# Shaping a minibinder against a DUF4365 domain

The target is a DUF4365 domain-containing protein from Pseudomonadota: MDALLADSDTKEAYSIAYVCAVAASAGYAVATRHHDRDSIDLTIEAGESMRLKIDIQIKATVNLDGDGTTFRYALKQKNYDDLRIETQTPRILVVLHLPPEKEHWLTILDQELTLRNCAYWVCLTGLPVNDNQTSTTIDVPASNSFNTESLIELMRKSRSGRIS

The starting design is a 73-residue minibinder: MLLSERERRYTHKKTGVELILISRRFDDYDSITLIPRAPDGRKVTKEEILEVLKSLELNALEAAAKLLMKRMN

Predicted structure:
Amino acid sequence: MDALLADSDTKEAYSIAYVCAVAASAGYAVATRHHDRDSIDLTIEAGESMRLKIDIQIKATVNLDGDGTTFRYALKQKNYDDLRIETQTPRILVVLHLPPEKEHWLTILDQELTLRNCAYWVCLTGLPVNDNQTSTTIDVPASNSFNTESLIELMRKSRSGRIS
Amino acid sequence: MLLSERERRYTHKKTGVELILISRRFDDYDSITLIPRAPDGRKVTKEEILEVLKSLELNALEAAAKLLMKRMN
Repeated sequence: MDALLADSDTKEAYSIAYVCAVAASAGYAVATRHHDRDSIDLTIEAGESMRLKIDIQIKATVNLDGDGTTFRYALKQKNYDDLRIETQTPRILVVLHLPPEKEHWLTILDQELTLRNCAYWVCLTGLPVNDNQTSTTIDVPASNSFNTESLIELMRKSRSGRIS
Repeated sequence: MLLSERERRYTHKKTGVELILISRRFDDYDSITLIPRAPDGRKVTKEEILEVLKSLELNALEAAAKLLMKRMN
């Protein structure tokens, strides 16, 4: 099977698995969502009986254009419209950059599975409404790596009600 | 170049099988490695790995692992 044919179902499954693996490595619980009308794929929850939550929309792309400091990503308009709204639970977008060759992001051995990624997060809360019909291009800071350490930091900031 | 490494272990109470998650940060990418370990050192079967993921409420990771294991065959 050609690695470039990693179909959309496989990329989606991998992307969700990677985010879940990051959450699990940080010790957090994950609640997946089906049919979510607010553009959220999953919620990461921290702490016992805890109210610390971050809602996440996940996107995967084989191309992520940028200048070394900022990537530009064309976000579906519905997702932009939902994610820009301030909510009690903070919301972020996570964008995974998946090169076409699966061996660059996935290694499967007999007693070991390794998931590799260049993933980035951004918070769109408070960005302006616009009249776009199809998509809005957003800036994703290259410094906003999404990994176990950064998720722990994001959850710490979620305690104060702000993610920046 | 490896910048940092963090480890977390989950234990499946019924069997004692551990799932070890090692997160590594490199200068150009990040990784999560999942390693099952049985207390008696035997090989953990694919079915046991899936059961551990399910019992630890790691359902999305279980679904992805099933897809990835299917491609191994």

The binder's third strand pairs with a target strand, with Asp30, Ile32 and Leu34 making backbone hydrogen bonds to target Asn117, Leu115 and Leu113. Its first two strands reach the target helix around Ala24 and Ser25, and its second helix lies against a largely nonpolar surface running from target Ala17 to Ile108.

All structures and outcomes here are model predictions, and experiments might show different effects on binding. Each step mutates the parent, the best binder so far, and mutations carry forward only when they improve on it.

## Step 1: Ser23Leu and Leu68Val

Binder Ser23, in strand 2, hydrogen-bonds to target Thr148, while Leu68, in helix 2, rests against target Leu106, Ile108 and Leu113. The pair is predicted to be strongly deleterious, leaving no reliable binding mode. Removing a hydroxyl and shortening a hydrophobic anchor could each contribute.

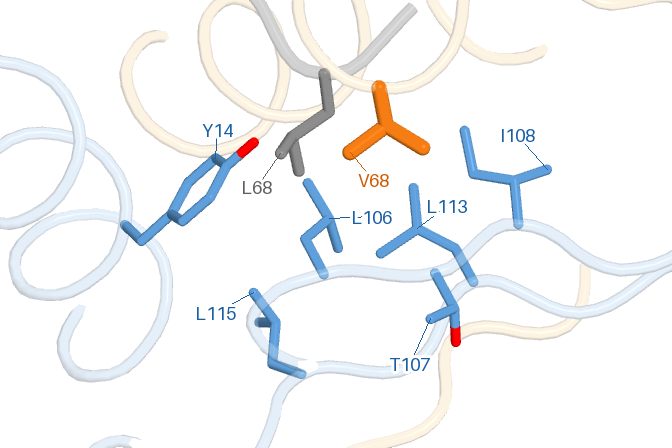
Leu68Val near target Leu106, Ile108 and Leu113, with the old side chain gray, the new one orange and target residues blue. The close-ups each come from a single predicted structure, whose polar contacts are dashed; the description keeps to bonds found in a majority of the models.

## Step 2: Arg25Met, Asp30Glu and Lys43Met

Binder Arg25 (strand 2) and Lys43 (a loop) form salt bridges with target Glu149 and Asp110, respectively, and Asp30 hydrogen-bonds to target Asn147. A strongly deleterious effect is predicted. Both salt bridges vanish, and Glu30 keeps its strand pairing but loses the Asn147 bond, so lost polar contacts are the likely cost.

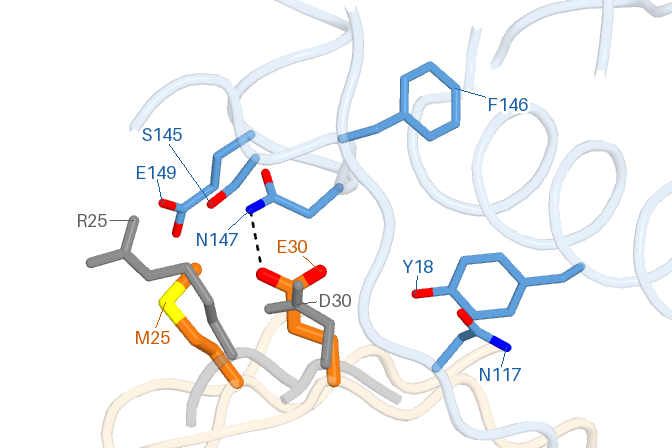
Asp30Glu and Arg25Met beside target Asn117, Asn147 and Glu149.

## Step 3: Arg8Lys and Asp30Val

From strand 1, binder Arg8 hydrogen-bonds to the backbone of target Ser25 and Ala26; Asp30 bonds to target Asn117 and Asn147. These mutations are predicted to be deleterious. Lys8 keeps the charge but not the hydrogen bonds, which suggests that arginine's forked guanidinium suits this helix end. Val30 contacts target Tyr18 but cannot hydrogen-bond to Asn147.

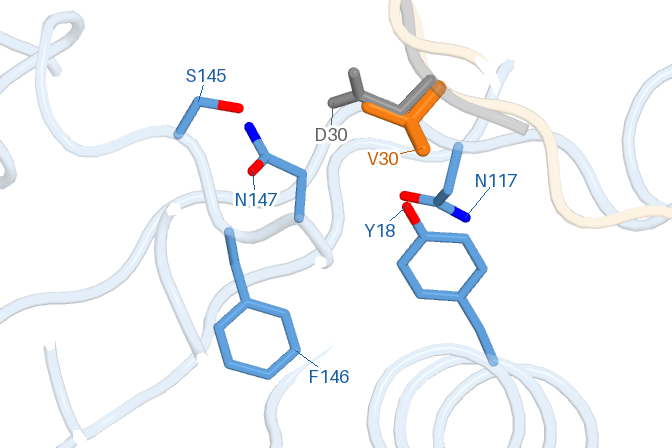
Asp30Val with target Tyr18, Asn117 and Asn147.

## Step 4: Arg8Asn, Ile32Val and Lys43Glu

Binder Arg8 grips the target helix end, Ile32 sits against target Ala21 and Val22, and Lys43 pairs with target Asp110. The prediction is strongly deleterious. Val32 preserves the old contacts, so suspicion falls on Asn8, which loses the backbone bonds, and Glu43, which disengages, plausibly repelled by Asp110.

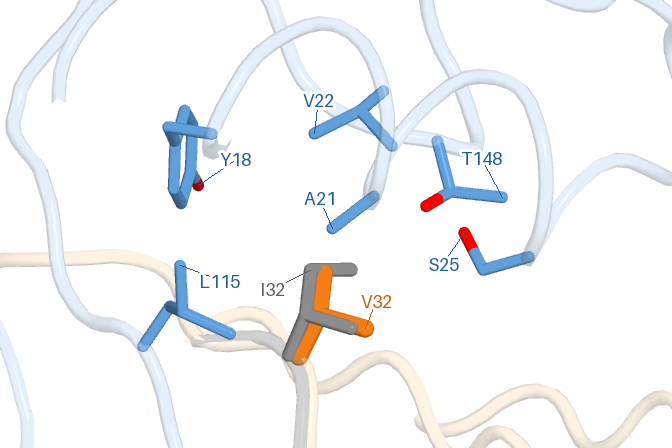
Ile32Val among target Tyr18, Ala21, Val22 and Leu115.

## Step 5: Asp28Leu, Ser31His and Lys43Val

In the binder, loop residue Asp28 grazes target Cys118, Ser31 in strand 3 touches target Arg116, and Lys43 bridges to target Asp110. Together the changes are predicted to be deleterious. Leu28 stays peripheral, and His31 adds contact with target Thr114, perhaps too little to offset the lost salt bridge.

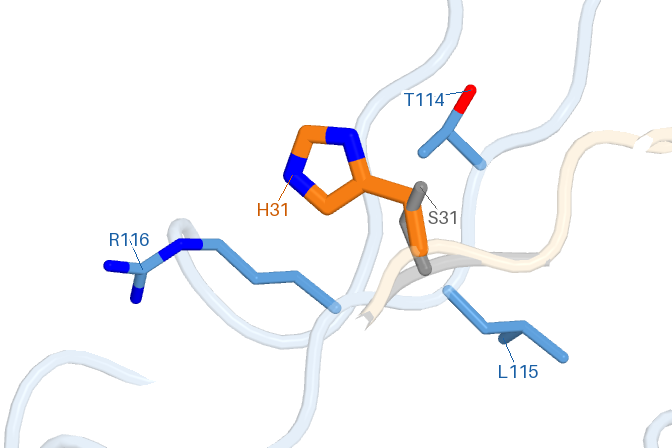
Ser31His alongside target Thr114, Leu115 and Arg116.

## Step 6: Ser23Tyr, Leu34Ile and Arg71Leu

Binder Ser23 bonds to target Thr148, and Leu34 pairs with target Leu113. Arg71, in helix 2, bonds to target Thr10 but lies near the like-charged target Lys102. This set is predicted to be strongly deleterious, and the binder finds no convincing placement. Any relief of repulsion may be outweighed by lost hydrogen bonds or tyrosine's bulk.

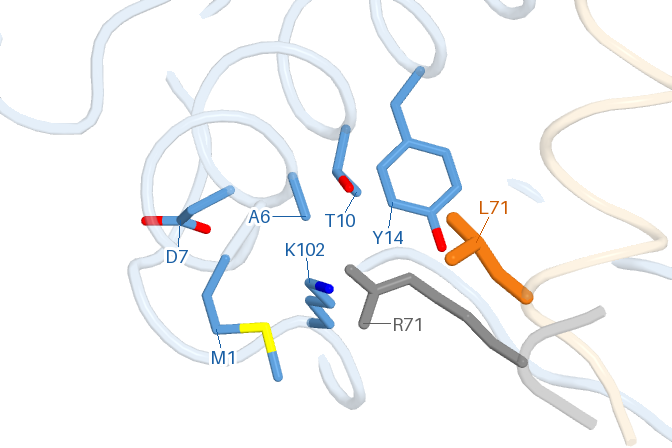
Arg71Leu near target Thr10, Tyr14 and Lys102.

## Step 7: Arg8Pro and Arg25Glu

These binder arginines hold the target's Ser25–Ala26 backbone and Glu149, respectively. Replacing both is predicted to be strongly deleterious, with no dependable complex. Proline probably disrupts strand 1, and glutamate would put a negative charge beside Glu149.

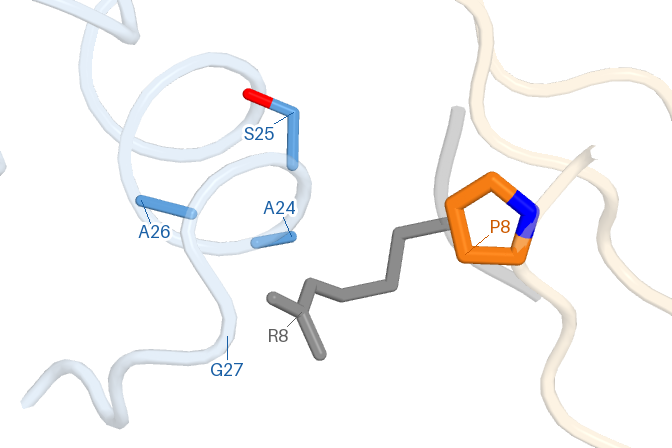
Arg8Pro, overlaid on the parent's pose, beside target Ala24 to Gly27.

## Step 8: Ser23Gly and Tyr29Ser

Binder Ser23 bonds to target Thr148, and Tyr29, in strand 3, leans on target Arg116. The predicted effect is deleterious. Gly23 only brushes Thr148, and Ser29 only skims target Asn117 and Cys118. The smaller residues apparently give up useful contacts, and glycine may also loosen the strand.

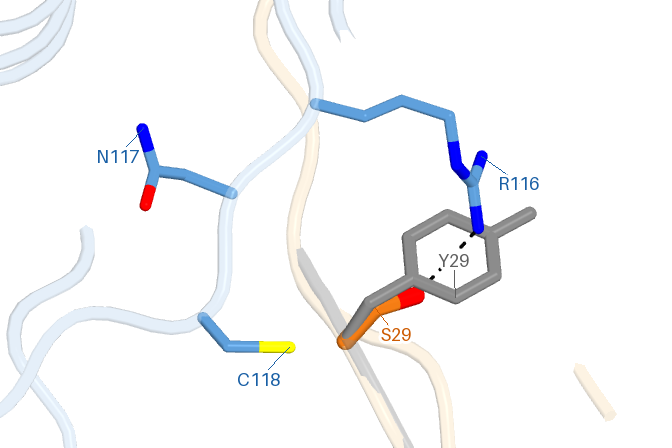
Tyr29Ser with target Arg116, Asn117 and Cys118.

## Step 9: Arg8Glu and Tyr29Phe

Binder Arg8 donates hydrogen bonds at the target helix end, while Tyr29 contacts target Arg116. The combination is predicted to be strongly deleterious, and its placement is uncertain. Phenylalanine retains the ring, making Glu8 the likelier cause, since a carboxylate is a poor partner for backbone carbonyls.

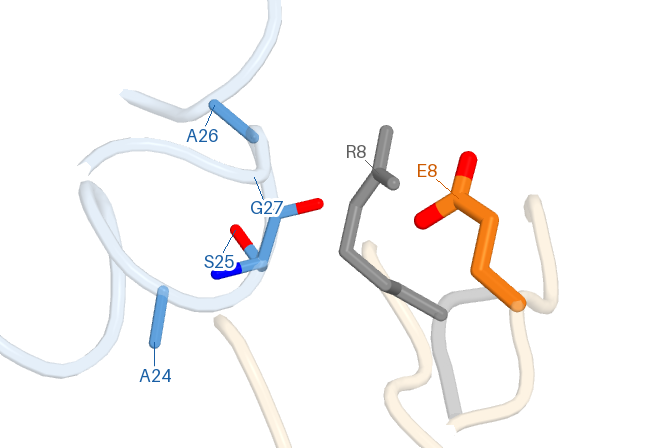
Arg8Glu, superposed on the parent's pose, near target Ser25 and Ala26.

## Step 10: Arg6Val, Asp30Thr and Ile32Phe

Binder Arg6, in strand 1, lightly touches target Ser25, Thr148 and Ile152. Asp30 bonds to target Asn147, and Ile32 meets target Ala21 and Val22. The trio is predicted to be strongly deleterious. Val6 remains marginal and Thr30 loses Asn147. Phe32 additionally reaches target Tyr18 and Ser25, but neighboring contacts rearrange, possibly from crowding.

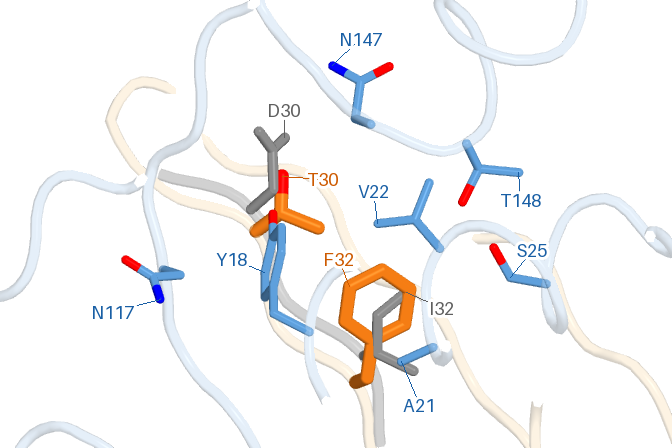
Ile32Phe and Asp30Thr among target Tyr18, Ala21, Val22 and Asn147.

## Step 11: Arg8Glu, Ile35Ala and Arg37Leu

Binder Arg8 bonds to the target helix end. In strand 3, Ile35 grazes target Gln111 and Glu112, and Arg37 has no persistent partner. A strongly deleterious result is predicted, without a credible docked arrangement. Glu8, shared with step 9, is the natural suspect, though the other mutations could weaken the fold.

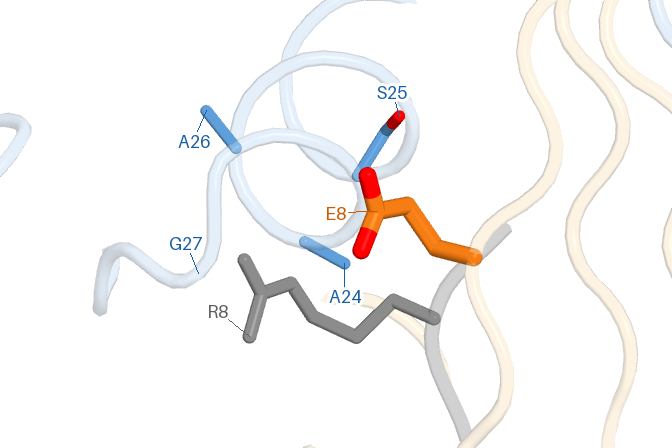
Arg8Glu beside target Ala24, Ser25, Ala26 and Gly27.

## Step 12: Asp30Tyr and Leu58His

Binder Asp30 engages target Asn117 and Asn147, while loop residue Leu58 rests on target Ala24. These changes are predicted to be strongly deleterious, and the model cannot place the binder with confidence. Tyrosine may be too large here, and histidine too polar for an alanine patch.

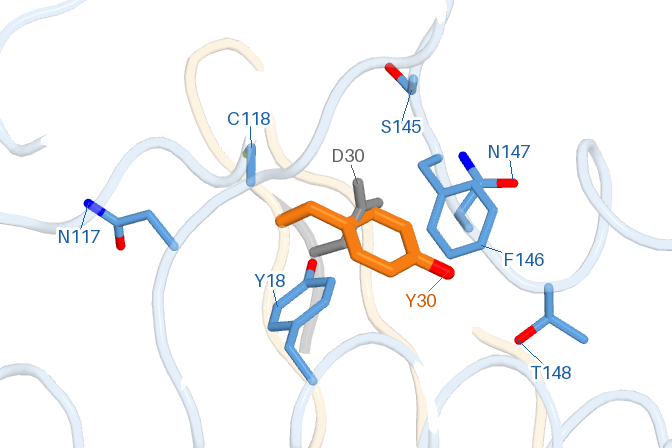
Asp30Tyr near target Tyr18, Asn117, Phe146 and Asn147.

## Step 13: Leu34Val and Ala64Lys

Binder Leu34 pairs with target Leu113, and Ala64, in helix 2, touches target Ala17. The pair is predicted to be neutral, and the parent stays. Val34 keeps the backbone bond, which needs no particular side chain. Lys64 only skims target Thr10, Tyr14, Ala17 and Leu106, apparently accommodated without adding much.

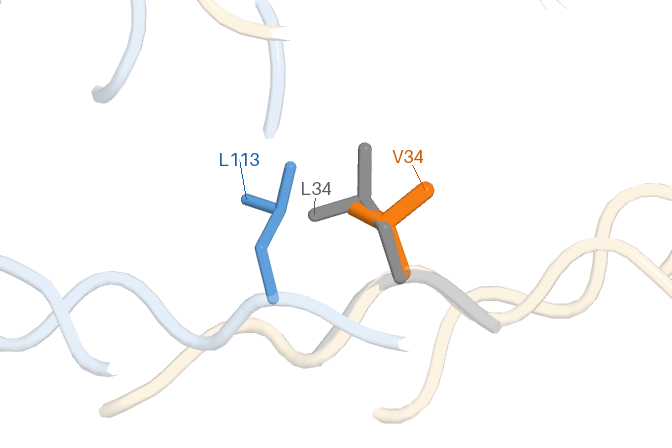
Leu34Val opposite target Leu113.

## Step 14: Leu21Thr, Asp30Ser and Arg71Glu

Binder Leu21, in strand 2, covers target Ala24 and Ser25; Asp30 bonds to target Asn147, and Arg71 to target Thr10. The predicted outcome is strongly deleterious, with no trustworthy binding mode. Reduced hydrophobic cover and altered polar contacts could both matter.

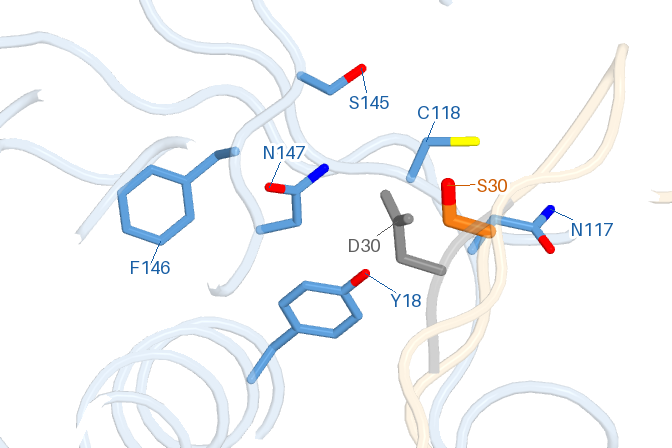
Asp30Ser with target Tyr18, Asn117 and Asn147.

## Step 15: Arg25Lys and Ile32Phe

Binder Arg25 bridges to target Glu149, and Ile32 contacts target Ala21 and Val22. This combination is predicted to be deleterious. Lys25 fails to keep the salt bridge. Phe32 again reaches target Tyr18 and Ser25, while binder Arg8 and Tyr10 lose contacts, suggesting that the ring nudges the sheet away from the target helix.

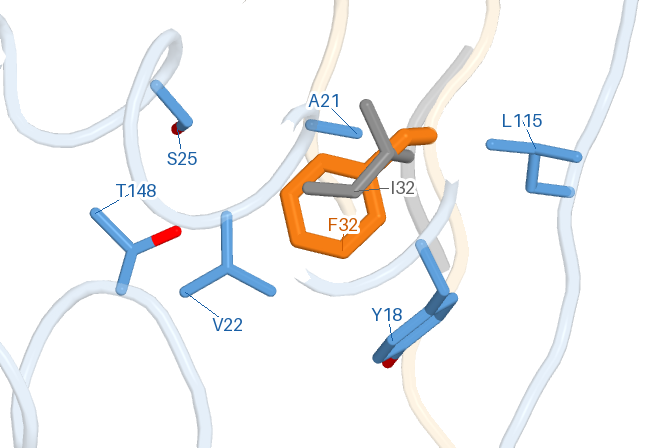
Ile32Phe among target Tyr18, Ala21, Val22 and Ser25.

## Step 16: Ile32Ala, Ala64Met and Leu67Met

Binder Ile32 lies against target Ala21 and Val22, while in helix 2, Ala64 touches target Ala17 and Leu67 touches target Thr10. The set is predicted to be strongly beneficial and becomes the parent.

Ala32 keeps its strand pairing and now contacts target Tyr18. Met64 reaches target Leu113 and Leu115, and Met67 meets target Tyr14 and Leu106. A smaller residue at 32 may let the binder settle while flexible methionines fill the hydrophobic surface, though no single mutation can take the credit.

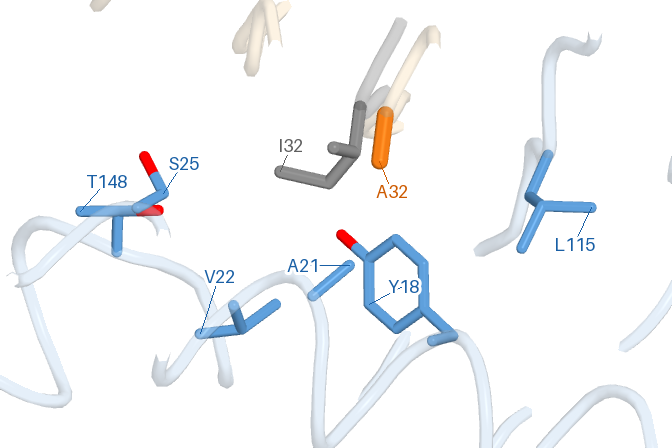
Ile32Ala near target Tyr18, Ala21, Val22 and Leu115.

## Step 17: Arg25Tyr and Arg37Lys

In the new parent, binder Arg25 rests on target Asn147 without its earlier salt bridge, and Arg37 has no lasting contact. The mutations are predicted to be beneficial, and both carry forward.

Tyr25 lies against target Asn147 and Thr148 and hydrogen-bonds to both the backbone and side chain of Thr148. Since Lys37 remains unengaged, tyrosine is the likelier contributor. Elsewhere, binder Asp30 gains a bond to the backbone of target Ala119, and Arg71 a salt bridge to target Asp9.

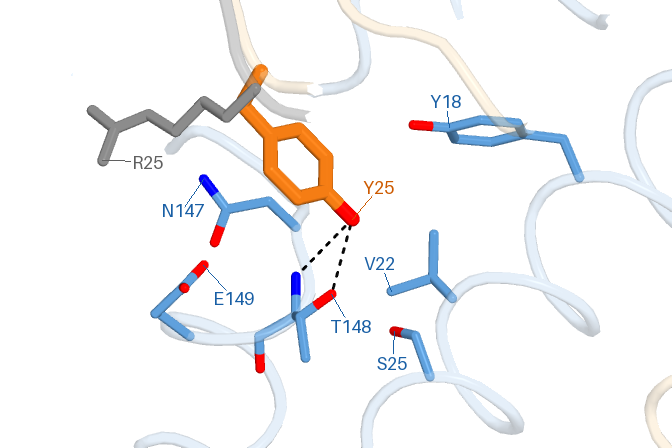
Arg25Tyr beside target Asn147, Thr148 and Glu149.

## Step 18: Arg6His and Asp30Leu

Binder Arg6 now contacts target Thr148 and bridges to Glu149, while Asp30 bonds to the backbone at target Asn117 and Ala119. A deleterious effect is predicted. His6 loses the salt bridge, and the binder shifts, with Leu30 touching target Tyr18 and pairing with Leu115 instead of Asn117. The aspartate may help hold the strands in register.

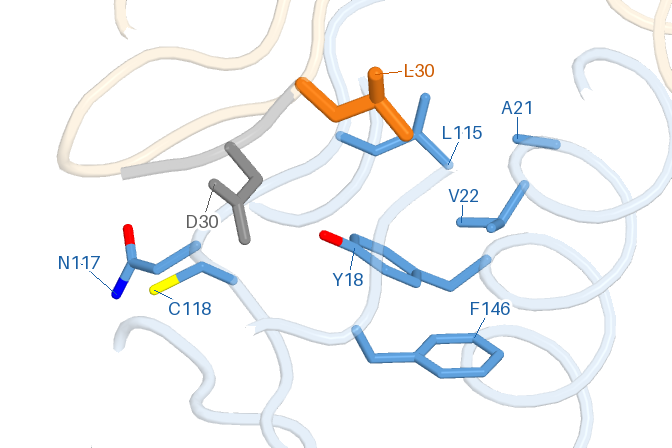
Asp30Leu with target Tyr18, Leu115 and Asn117.

## Step 19: Tyr25Glu, Ser31Ala and Lys43Arg

Binder Tyr25 bonds to target Thr148, Ser31 brushes target Tyr18 and Thr114 to Arg116, and Lys43 pairs with target Asp110. The changes are predicted to be deleterious. Ala31 and Arg43 preserve their predecessors' contacts, which points to Glu25: it gives up the Thr148 bonds and brings a negative charge near target Glu149.

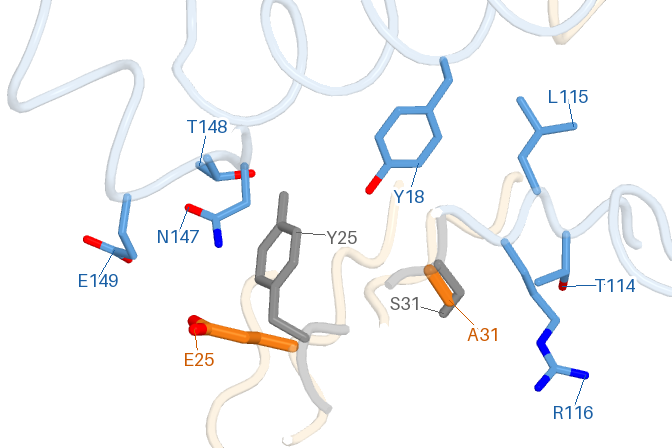
Tyr25Glu and Ser31Ala with target Tyr18, Arg116, Thr148 and Glu149.

## What this target wants

The best design comes from step 17 and carries Arg25Tyr, Ile32Ala, Arg37Lys, Ala64Met and Leu67Met. It is predicted to be a large improvement on the start, with a confidently modelled interface.

Its sequence is: MLLSERERRYTHKKTGVELILISRYFDDYDSATLIPKAPDGRKVTKEEILEVLKSLELNALEAMAKMLMKRMN

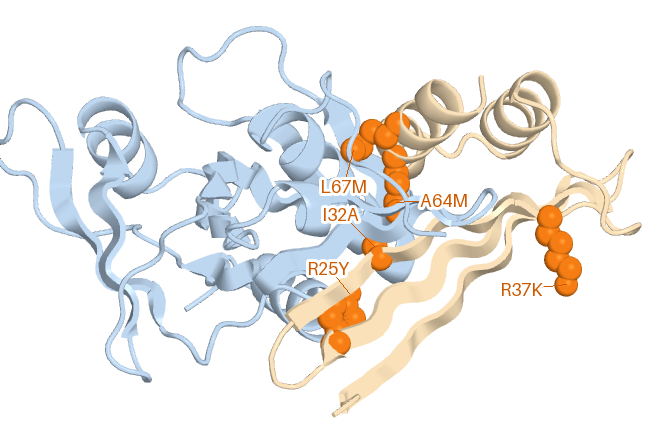
The final complex, with the target pale blue, the binder pale orange and side chains that differ from the start as orange spheres.

The predictions favor a binder strand paired with target Leu113 to Asn117, with aspartate at binder position 30 and a small residue at 32. Alongside it, they favor long nonpolar side chains at binder positions 64, 67 and 68, covering target Tyr14, Leu106, Leu113 and Leu115, and leucine at 21 against the target helix.

Around this core, the favored binder residues are Arg8 for the backbone of target Ser25 and Ala26, Tyr25 for target Thr148, and positive charges at 6, 43 and 71 for target Glu149, Asp110 and Asp9, respectively. Because mutations always came in groups, each preference is an inference. The predictions argue against replacing binder Arg8 or Asp30, putting an aromatic ring at 32, or introducing acidic residues at 8, 25 or 43.